Redesigning a minibinder against a bacterial DUF2493 protein

Our target was a bacterial protein containing a DUF2493 domain. The site on it took in a hydrophobic helical face rich in methionine, leucine and isoleucine, together with neighbouring helices and loops where aromatic and acidic side chains lay close together.

Here is the target's sequence: MQNKIVQITKINPEESKAIEEMMKYLIKSSNRNAYKVIVAGGRDFDDYEYMSAKLNELFWLSDIFDEYPIKIISGMAKGADTLAIRYADEYELTKILFPANWKSHPRMAGILRNEDMLSIATHLVAFWDGMSHGTKHMIEIAREKRIPVWVFQYKKTNKYNCIK

And here is the starting design, a minibinder of 77 residues: MTKKEVISIQKALIVLELLPEEKYKRVKEEKKKAKTPKEYLDSIAEILKEEVEEREKKGDKSLEYLILKNFLEELEE

Modelled complex:
Amino acid sequence: MQNKIVQITKINPEESKAIEEMMKYLIKSSNRNAYKVIVAGGRDFDDYEYMSAKLNELFWLSDIFDEYPIKIISGMAKGADTLAIRYADEYELTKILFPANWKSHPRMAGILRNEDMLSIATHLVAFWDGMSHGTKHMIEIAREKRIPVWVFQYKKTNKYNCIK
Amino acid sequence: MTKKEVISIQKALIVLELLPEEKYKRVKEEKKKAKTPKEYLDSIAEILKEEVEEREKKGDKSLEYLILKNFLEELEE
Repeated sequence: MQNKIVQITKINPEESKAIEEMMKYLIKSSNRNAYKVIVAGGRDFDDYEYMSAKLNELFWLSDIFDEYPIKIISGMAKGADTLAIRYADEYELTKILFPANWKSHPRMAGILRNEDMLSIATHLVAFWDGMSHGTKHMIEIAREKRIPVWVFQYKKTNKYNCIK
Repeated sequence: MTKKEVISIQKALIVLELLPEEKYKRVKEEKKKAKTPKEYLDSIAEILKEEVEEREKKGDKSLEYLILKNFLEELEE
């Protein structure tokens, strides 16, 4: 008596296309509810491997972000904002980008941009040296809005500057 | 954690909703226990294999079956 082992070793091109189209539909359906995560921090922050490790641990190994897709919000500034874009590109995450309008608001564009980001964000992840006023301000607004905040410190030797 | 592992975990979020409720709940329990991405993805592959085999025994040729099987194959390389 022959036991038939069904080997479906290859999905044909028509099946592959159908899988792809259904996956696009399922992704769109799940994206109605998303974690919209600001990833921000110092303009001098350049440690992509540190950022990547902390985000991977937080996003994919914890149970905090395990119900909805993650979208990365970035203000497009130098440093942490730029590395967050690199992270989103590497891991194929949807990006929500907020460029500052320096032409219209030469002094205020960064602050206005950060307020716009915080108006839609569900979470904030900050890479902070304990000293940057821009990053500190974003953390403070997020906490006032009761947006969950994670702060990952770099340049650990400046502990007295963190109080300011 | 590798890029492939992260992509697989992201894809699992979508694909695993196609599982029967009891297998979906098992995946959630296994995530709480897992200490590494590999442990989690291995548990997903095991549960997917059970479901794919059950559907094959029933002669299931549906698009859901194909999605589950394709993802299992991606996890097993």

At the outset, the binder's first helix lay across the site, reaching from the target's Trp60 and Tyr91 to its Met23 and Leu26. The fourth helix rested against the target's Ala18, Ile19 and Met22, while the second and third met the loop running from its Leu61 to Asp66.

Every structure and every shift in binding that we will go through was computed, and none was measured. In each round, a script altered the best design so far, which I will call the reference.

Round 1. We began with Ile14→Thr, in the binder's first helix, where the isoleucine nestled against the target's Met23, Leu26 and Ile27. In the prediction, this change seemed to hurt binding, and the starting design remained the reference. The variant could not be placed reliably on the target, so I have no new contacts to describe. A reasonable inference is that threonine's hydroxyl was poorly suited to such an oily patch.

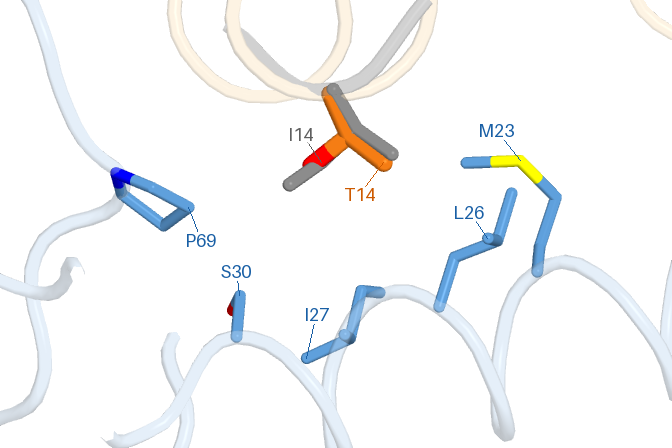
The binder's Ile14→Thr change, with the old side chain in gray, the new one in orange, and the target's Met23, Leu26, Ile27, Ser30 and Pro69 in blue. Here and below, any dashes link polar atoms that lie close in one sampled model; the text goes by what most predictions agree on, which may be fewer bonds.

Round 2. Next came Glu73→Ser, in the fourth helix, where the glutamate only grazed the target's Ile11. Set against the reference, the variant was about equal in predicted binding, and it was not kept. The serine made no lasting contact with the target. This position probably lay too far toward the rim for either side chain to matter much.

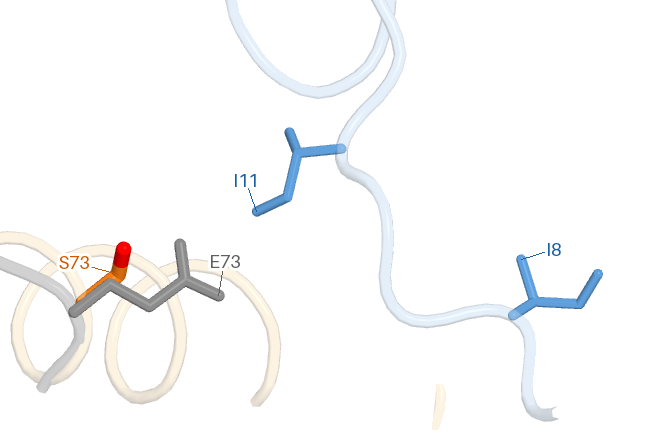
Glu73→Ser on the binder, shown with the target's Ile8 and Ile11.

Round 3. Lys31→Arg took us to the second helix, where the lysine brushed the target's Trp60, Ser62 and Asp66. With this change, the binder's modelled hold tightened, and the variant became the reference. The arginine lay against Asp66, formed a salt bridge with it, and hydrogen-bonded to the backbone of Ser62. Elsewhere, the binder's Lys69 gained a hydrogen bond to the backbone of target Thr9, while its Gln10 and Lys28 lost theirs to target Tyr91 and Asp66. Arginine's broad guanidinium group can engage several partners at once, which plausibly suited this acidic loop.

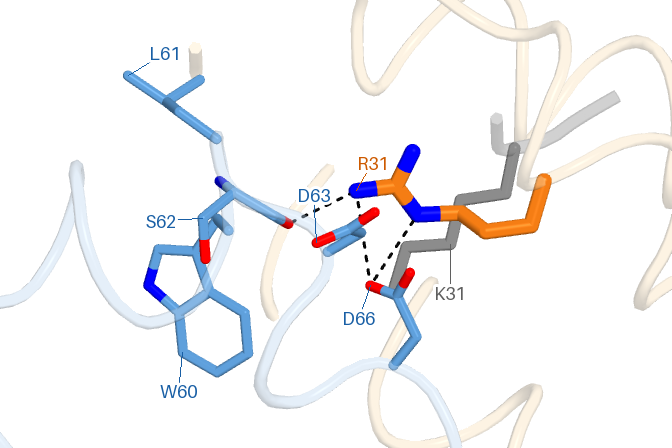
Lys31→Arg on the binder, with the target's Trp60, Leu61, Ser62, Asp63 and Asp66.

Round 4. Two changes arrived together, Ile14→Val/Leu63→Met. The isoleucine touched the target's Met23, Leu26, Ile27 and Pro69, and the leucine, in the fourth helix, touched its Ala18, Ile19 and Met22. The pair was predicted to make the binder neither more nor less potent, so neither was carried forward. Methionine kept the leucine's partners, and valine kept all of the isoleucine's except Pro69. The binder's Lys11 also came away from target Met23, and its Ile67 from target Ile19. Both positions appeared to tolerate another hydrophobic residue, although opposing effects could have cancelled.

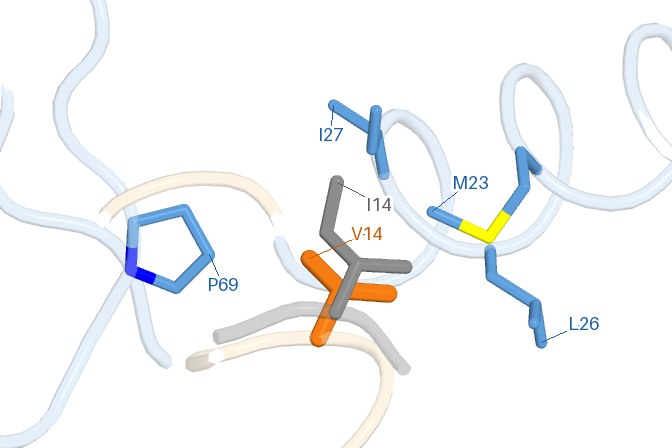
Ile14→Val on the binder, with the target's Met23, Leu26, Ile27 and Pro69.

Round 5. Lys28→Thr replaced a second-helix lysine that by then had only glancing contact with the target's Asp66 and Glu67. Predicted affinity stayed flat, and the reference stood. The threonine found no stable partner, and the hydrogen bond from the binder's Lys69 to target Thr9 disappeared. Apparently neither that bond nor Lys28 was contributing much in this design.

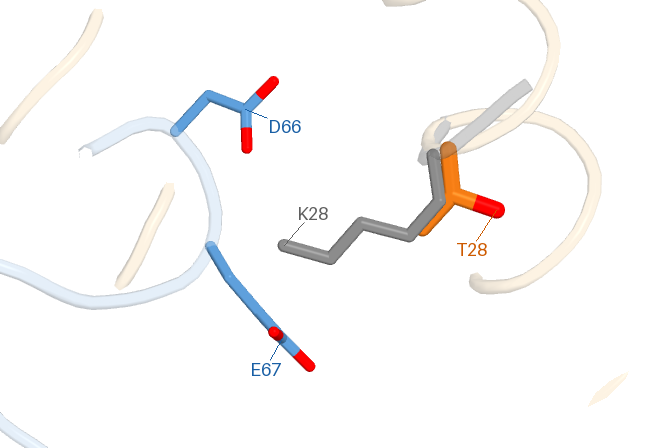
Lys28→Thr on the binder, with the target's Asp66 and Glu67.

Round 6. Arg31→Glu reversed the charge of the residue that paired with the target's Asp66 and bonded to the backbone of its Ser62. Against the reference, the change was predicted to lose on binding, so arginine stayed. The glutamate had no consistent contact with the target, and the binder's Lys11 slipped off target Met23. The likely explanation is that a carboxylate could not donate the hydrogen bond and would be repelled by the aspartate.

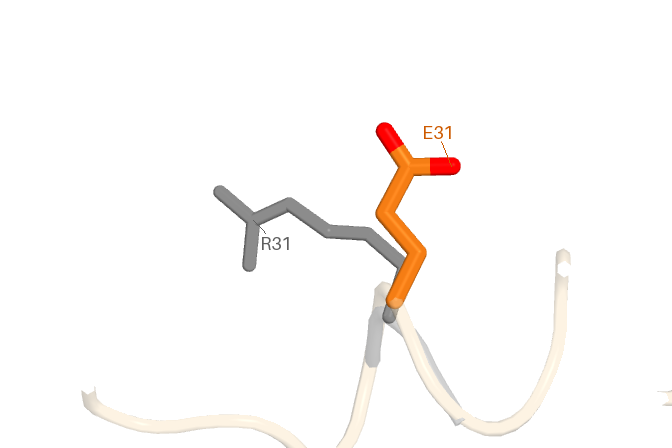
Arg31→Glu, with the old binder laid onto the new pose and no target residue near enough to be drawn.

Round 7. Gln10→Glu brought us back to the first helix. The glutamine sat against the target's Trp60 and Leu93 and hydrogen-bonded to the backbone of its Ile70. This change seemed to hurt computed binding badly, and it was discarded. No trustworthy arrangement of the complex emerged, so we can only reason from chemistry. Glutamate has nearly the shape of glutamine, but it lacks the amide's donor group and carries a charge that may have been costly to bury here.

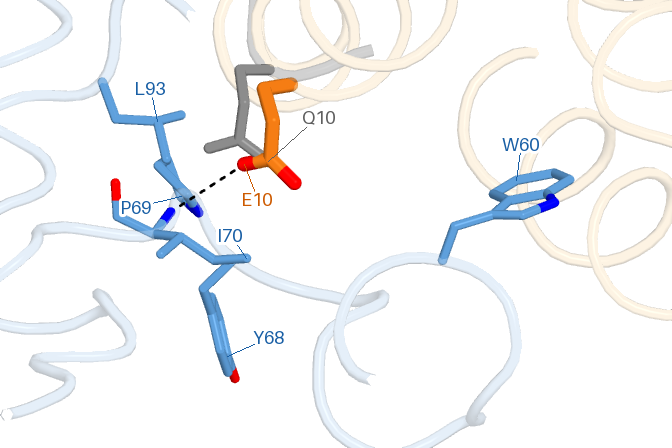
Gln10→Glu on the binder, with the target's Trp60, Tyr68, Pro69, Ile70 and Leu93.

Round 8. Ile67→Val shortened a fourth-helix side chain that rested on the target's Ile19 and Met22. Compared with the reference, the variant's predicted binding was superior, and it took over as the reference. Valine touched the same residues, and the binder's Lys69 lost its hydrogen bond to target Thr9. The smaller side chain may have fitted more comfortably, but the contacts do not explain the gain.

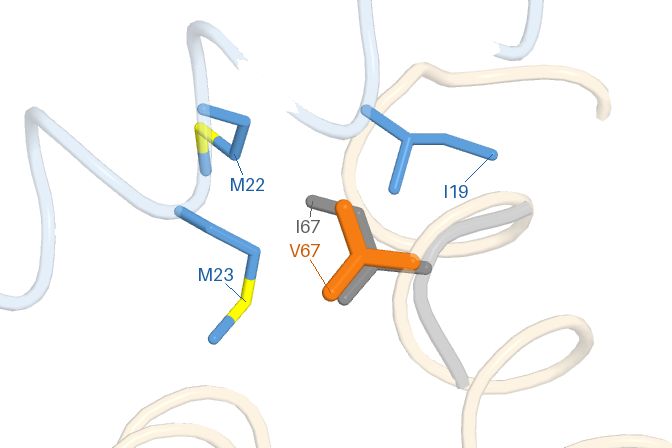
Ile67→Val on the binder, with the target's Ile19, Met22 and Met23.

Round 9. Gln10→Arg replaced the glutamine that, in this reference, bonded to the backbone of target Ile70 and leaned on target Leu93. The binder's modelled grip loosened sharply, and the change was dropped. Arginine reached the target's Trp60, Glu92 and Leu93 and formed a salt bridge with Glu92, while the binder's Arg31 regained a bond to the backbone of target Ser62. However, the Ile70 bond was gone, the binder's Leu13 left target Tyr68 and Pro69, and its Ile14 also left Pro69. I would infer that the long, charged side chain disturbed the surrounding packing by more than a salt bridge could repay.

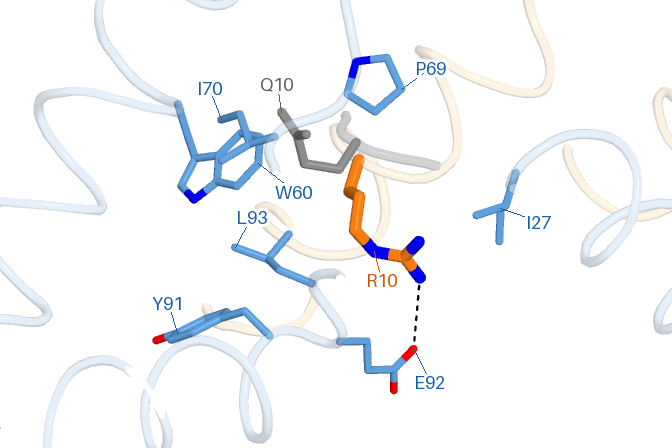
Gln10→Arg on the binder, with target residues including Trp60, Pro69, Ile70, Glu92 and Leu93.

Round 10. Arg31→Glu came up again, now in the design carrying Val67, where the arginine still lay against target Asp66 in a salt bridge. The change rendered the binder less potent in the prediction, and the reference was retained. Glutamate only skimmed Asp66. The binder's Lys28 also lost a hydrogen bond to the backbone of target Glu67, and its Leu63 lost touch with target Ile19. Seeing this in a second background strengthened the inference that the acidic loop favored a positive partner.

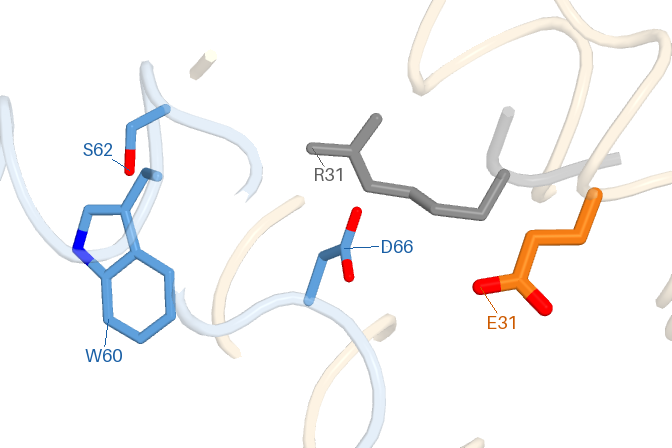
Arg31→Glu on the binder, with the target's Trp60, Ser62 and Asp66.

Round 11. Gln10→Asn removed one methylene from the side chain that met the target's Leu93 and the backbone of its Ile70. Predicted affinity went up by a wide margin, giving us a new reference. Asparagine kept both interactions and added contact with the target's Phe65 and Pro69. At the binder's tip, Met1 gained a backbone hydrogen bond to target Asn56 and settled against target Phe59 and Phe65. The shorter neutral amide probably let the helix sit more snugly while preserving the Ile70 bond, without the charge that glutamate or arginine had brought.

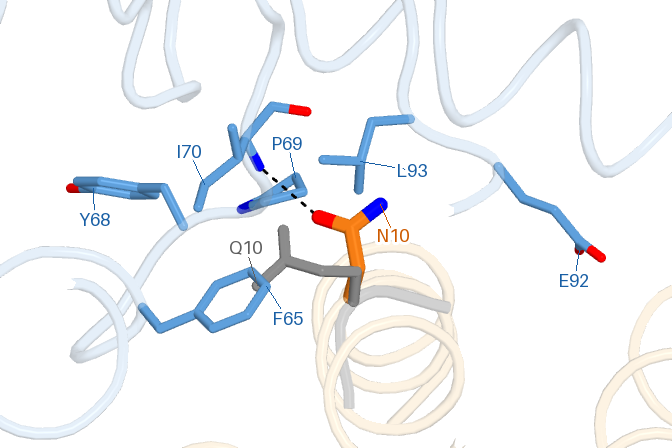
Gln10→Asn on the binder, with the target's Phe65, Tyr68, Pro69, Ile70, Glu92 and Leu93.

Round 12. Ile14→Val was then tried alone, with the isoleucine again contacting the target's Met23, Leu26, Ile27 and Pro69. The prediction was a likely tie with the reference, so isoleucine stayed. Valine kept all those partners. The binder's Arg31 picked up target Ser62, while its Met1, Val6 and Ile9 lost target Phe65. Because valine and threonine are close in size, this suggested that polarity had been the trouble in round 1.

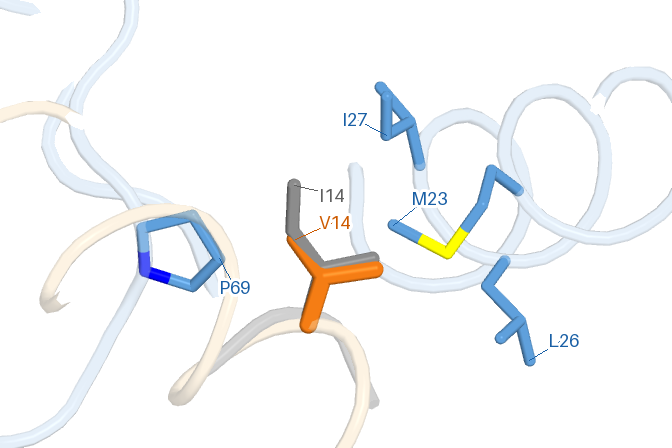
Ile14→Val on the binder, beside the target's Met23, Leu26, Ile27 and Pro69.

Round 13. Leu13→Trp/Val15→Ile altered two first-helix positions. The leucine lay against the target's Phe65, Tyr68 and Pro69, and the valine against its Met23. Together the changes seemed to help modelled binding, and both entered the reference. Tryptophan spread along the target from Phe65 through Ile70 and hydrogen-bonded to the backbone of Asp66, while isoleucine stayed on Met23. The binder's Tyr24 gained a hydrogen bond to target Glu67, and its Arg31 touched target Ser62 and bonded to the backbone of target Phe65, although its Met1, Val6 and Ile9 left Phe65. An indole offers both a broad surface and a donor group, which could suit this loop, but neither change was tested alone, so the credit belongs to the pair.

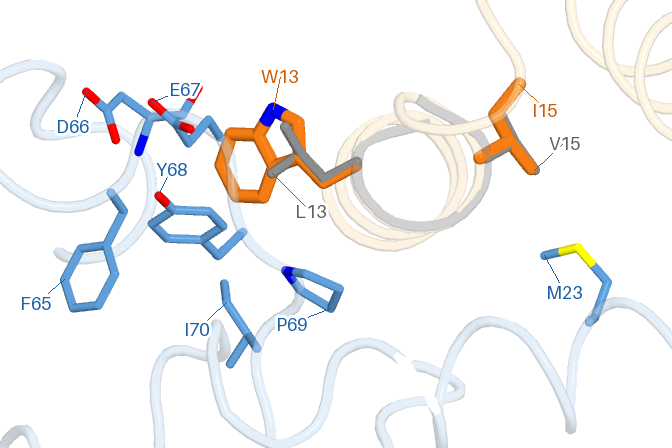
Leu13→Trp/Val15→Ile on the binder, with the target's Met23 and Phe65 through Ile70.

Round 14. Lys3→Asn fell at the start of the first helix, where the lysine formed a salt bridge with target Glu90 and lay along target Tyr91. Beside the reference, the variant's computed binding was far inferior, and it was set aside. Asparagine still touched both residues, with a hydrogen bond to Glu90 replacing the salt bridge. The binder's Met1 traded target Asn56 and Phe59 for Leu61, its Val6 and Asn10 met target Trp60, and its Arg31 left target Ser62. Losing the charge pair may have unsettled this end of the helix.

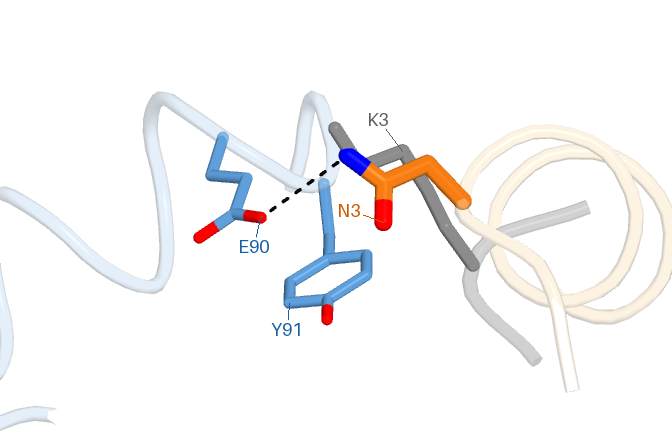
Lys3→Asn on the binder, with the target's Glu90 and Tyr91.

Round 15. Pro37→Lys changed a third-helix residue that rested on the target's Trp60. The predicted hold became much looser, and proline was kept. Lysine still touched Trp60 and added a hydrogen bond to the backbone of target Phe59. The binder's Val6 also reached Trp60, and its Arg31 formed a salt bridge with target Asp66. Against that, its Met1 lost target Asn56 and Phe59, and its Trp13 lost target Phe65. Perhaps the compact, rigid proline had supported a fit that a long, flexible side chain disrupted.

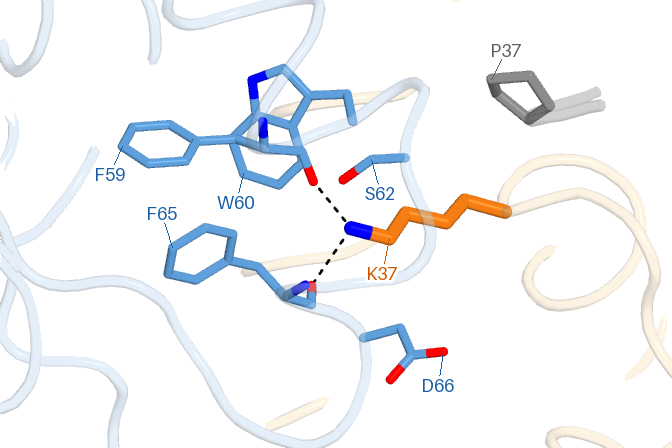
Pro37→Lys on the binder, with the target's Phe59, Trp60, Ser62, Phe65 and Asp66.

The best design overall was therefore the one from round 13, carrying Gln10→Asn/Leu13→Trp/Val15→Ile/Lys31→Arg/Ile67→Val. It was predicted to bind far better than the starting design, and its interface was modelled with confidence.

Here is its sequence: MTKKEVISINKAWIILELLPEEKYKRVKEERKKAKTPKEYLDSIAEILKEEVEEREKKGDKSLEYLVLKNFLEELEE

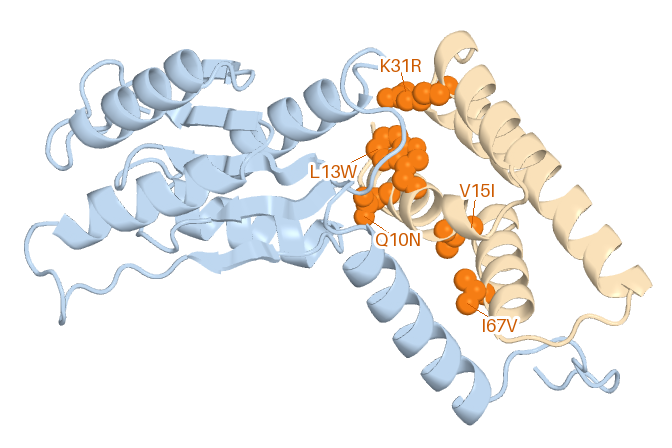
The whole final complex, with the target in pale blue, the binder in pale orange, and the side chains that differ from the start as orange spheres.

So what did this target want from a binder? The predictions favored an interface carried mainly by the first helix. They preferred lysine at binder position 3, paired with target Glu90, and a short neutral amide at 10, bonded to the backbone of target Ile70. At 14, either isoleucine or valine served against the target's Met23, Leu26 and Ile27. Tryptophan at 13, along the target's loop, and isoleucine at 15, on its Met23, were favored as a pair.

On the binder's other helices, the predictions favored arginine at 31 beside target Asp66, proline at 37 against target Trp60, and hydrophobic residues at 63 and 67 over target Ile19 and Met22, with valine ahead of isoleucine at 67. The changes tried at 28 and 73 made little difference. The things to avoid, on these predictions, were a charge of either sign at 10, a polar threonine at 14, an acid at 31, and giving up the binder's Lys3 or Pro37. A new hydrogen bond or salt bridge was no guarantee of better predicted binding when the packing around it was lost.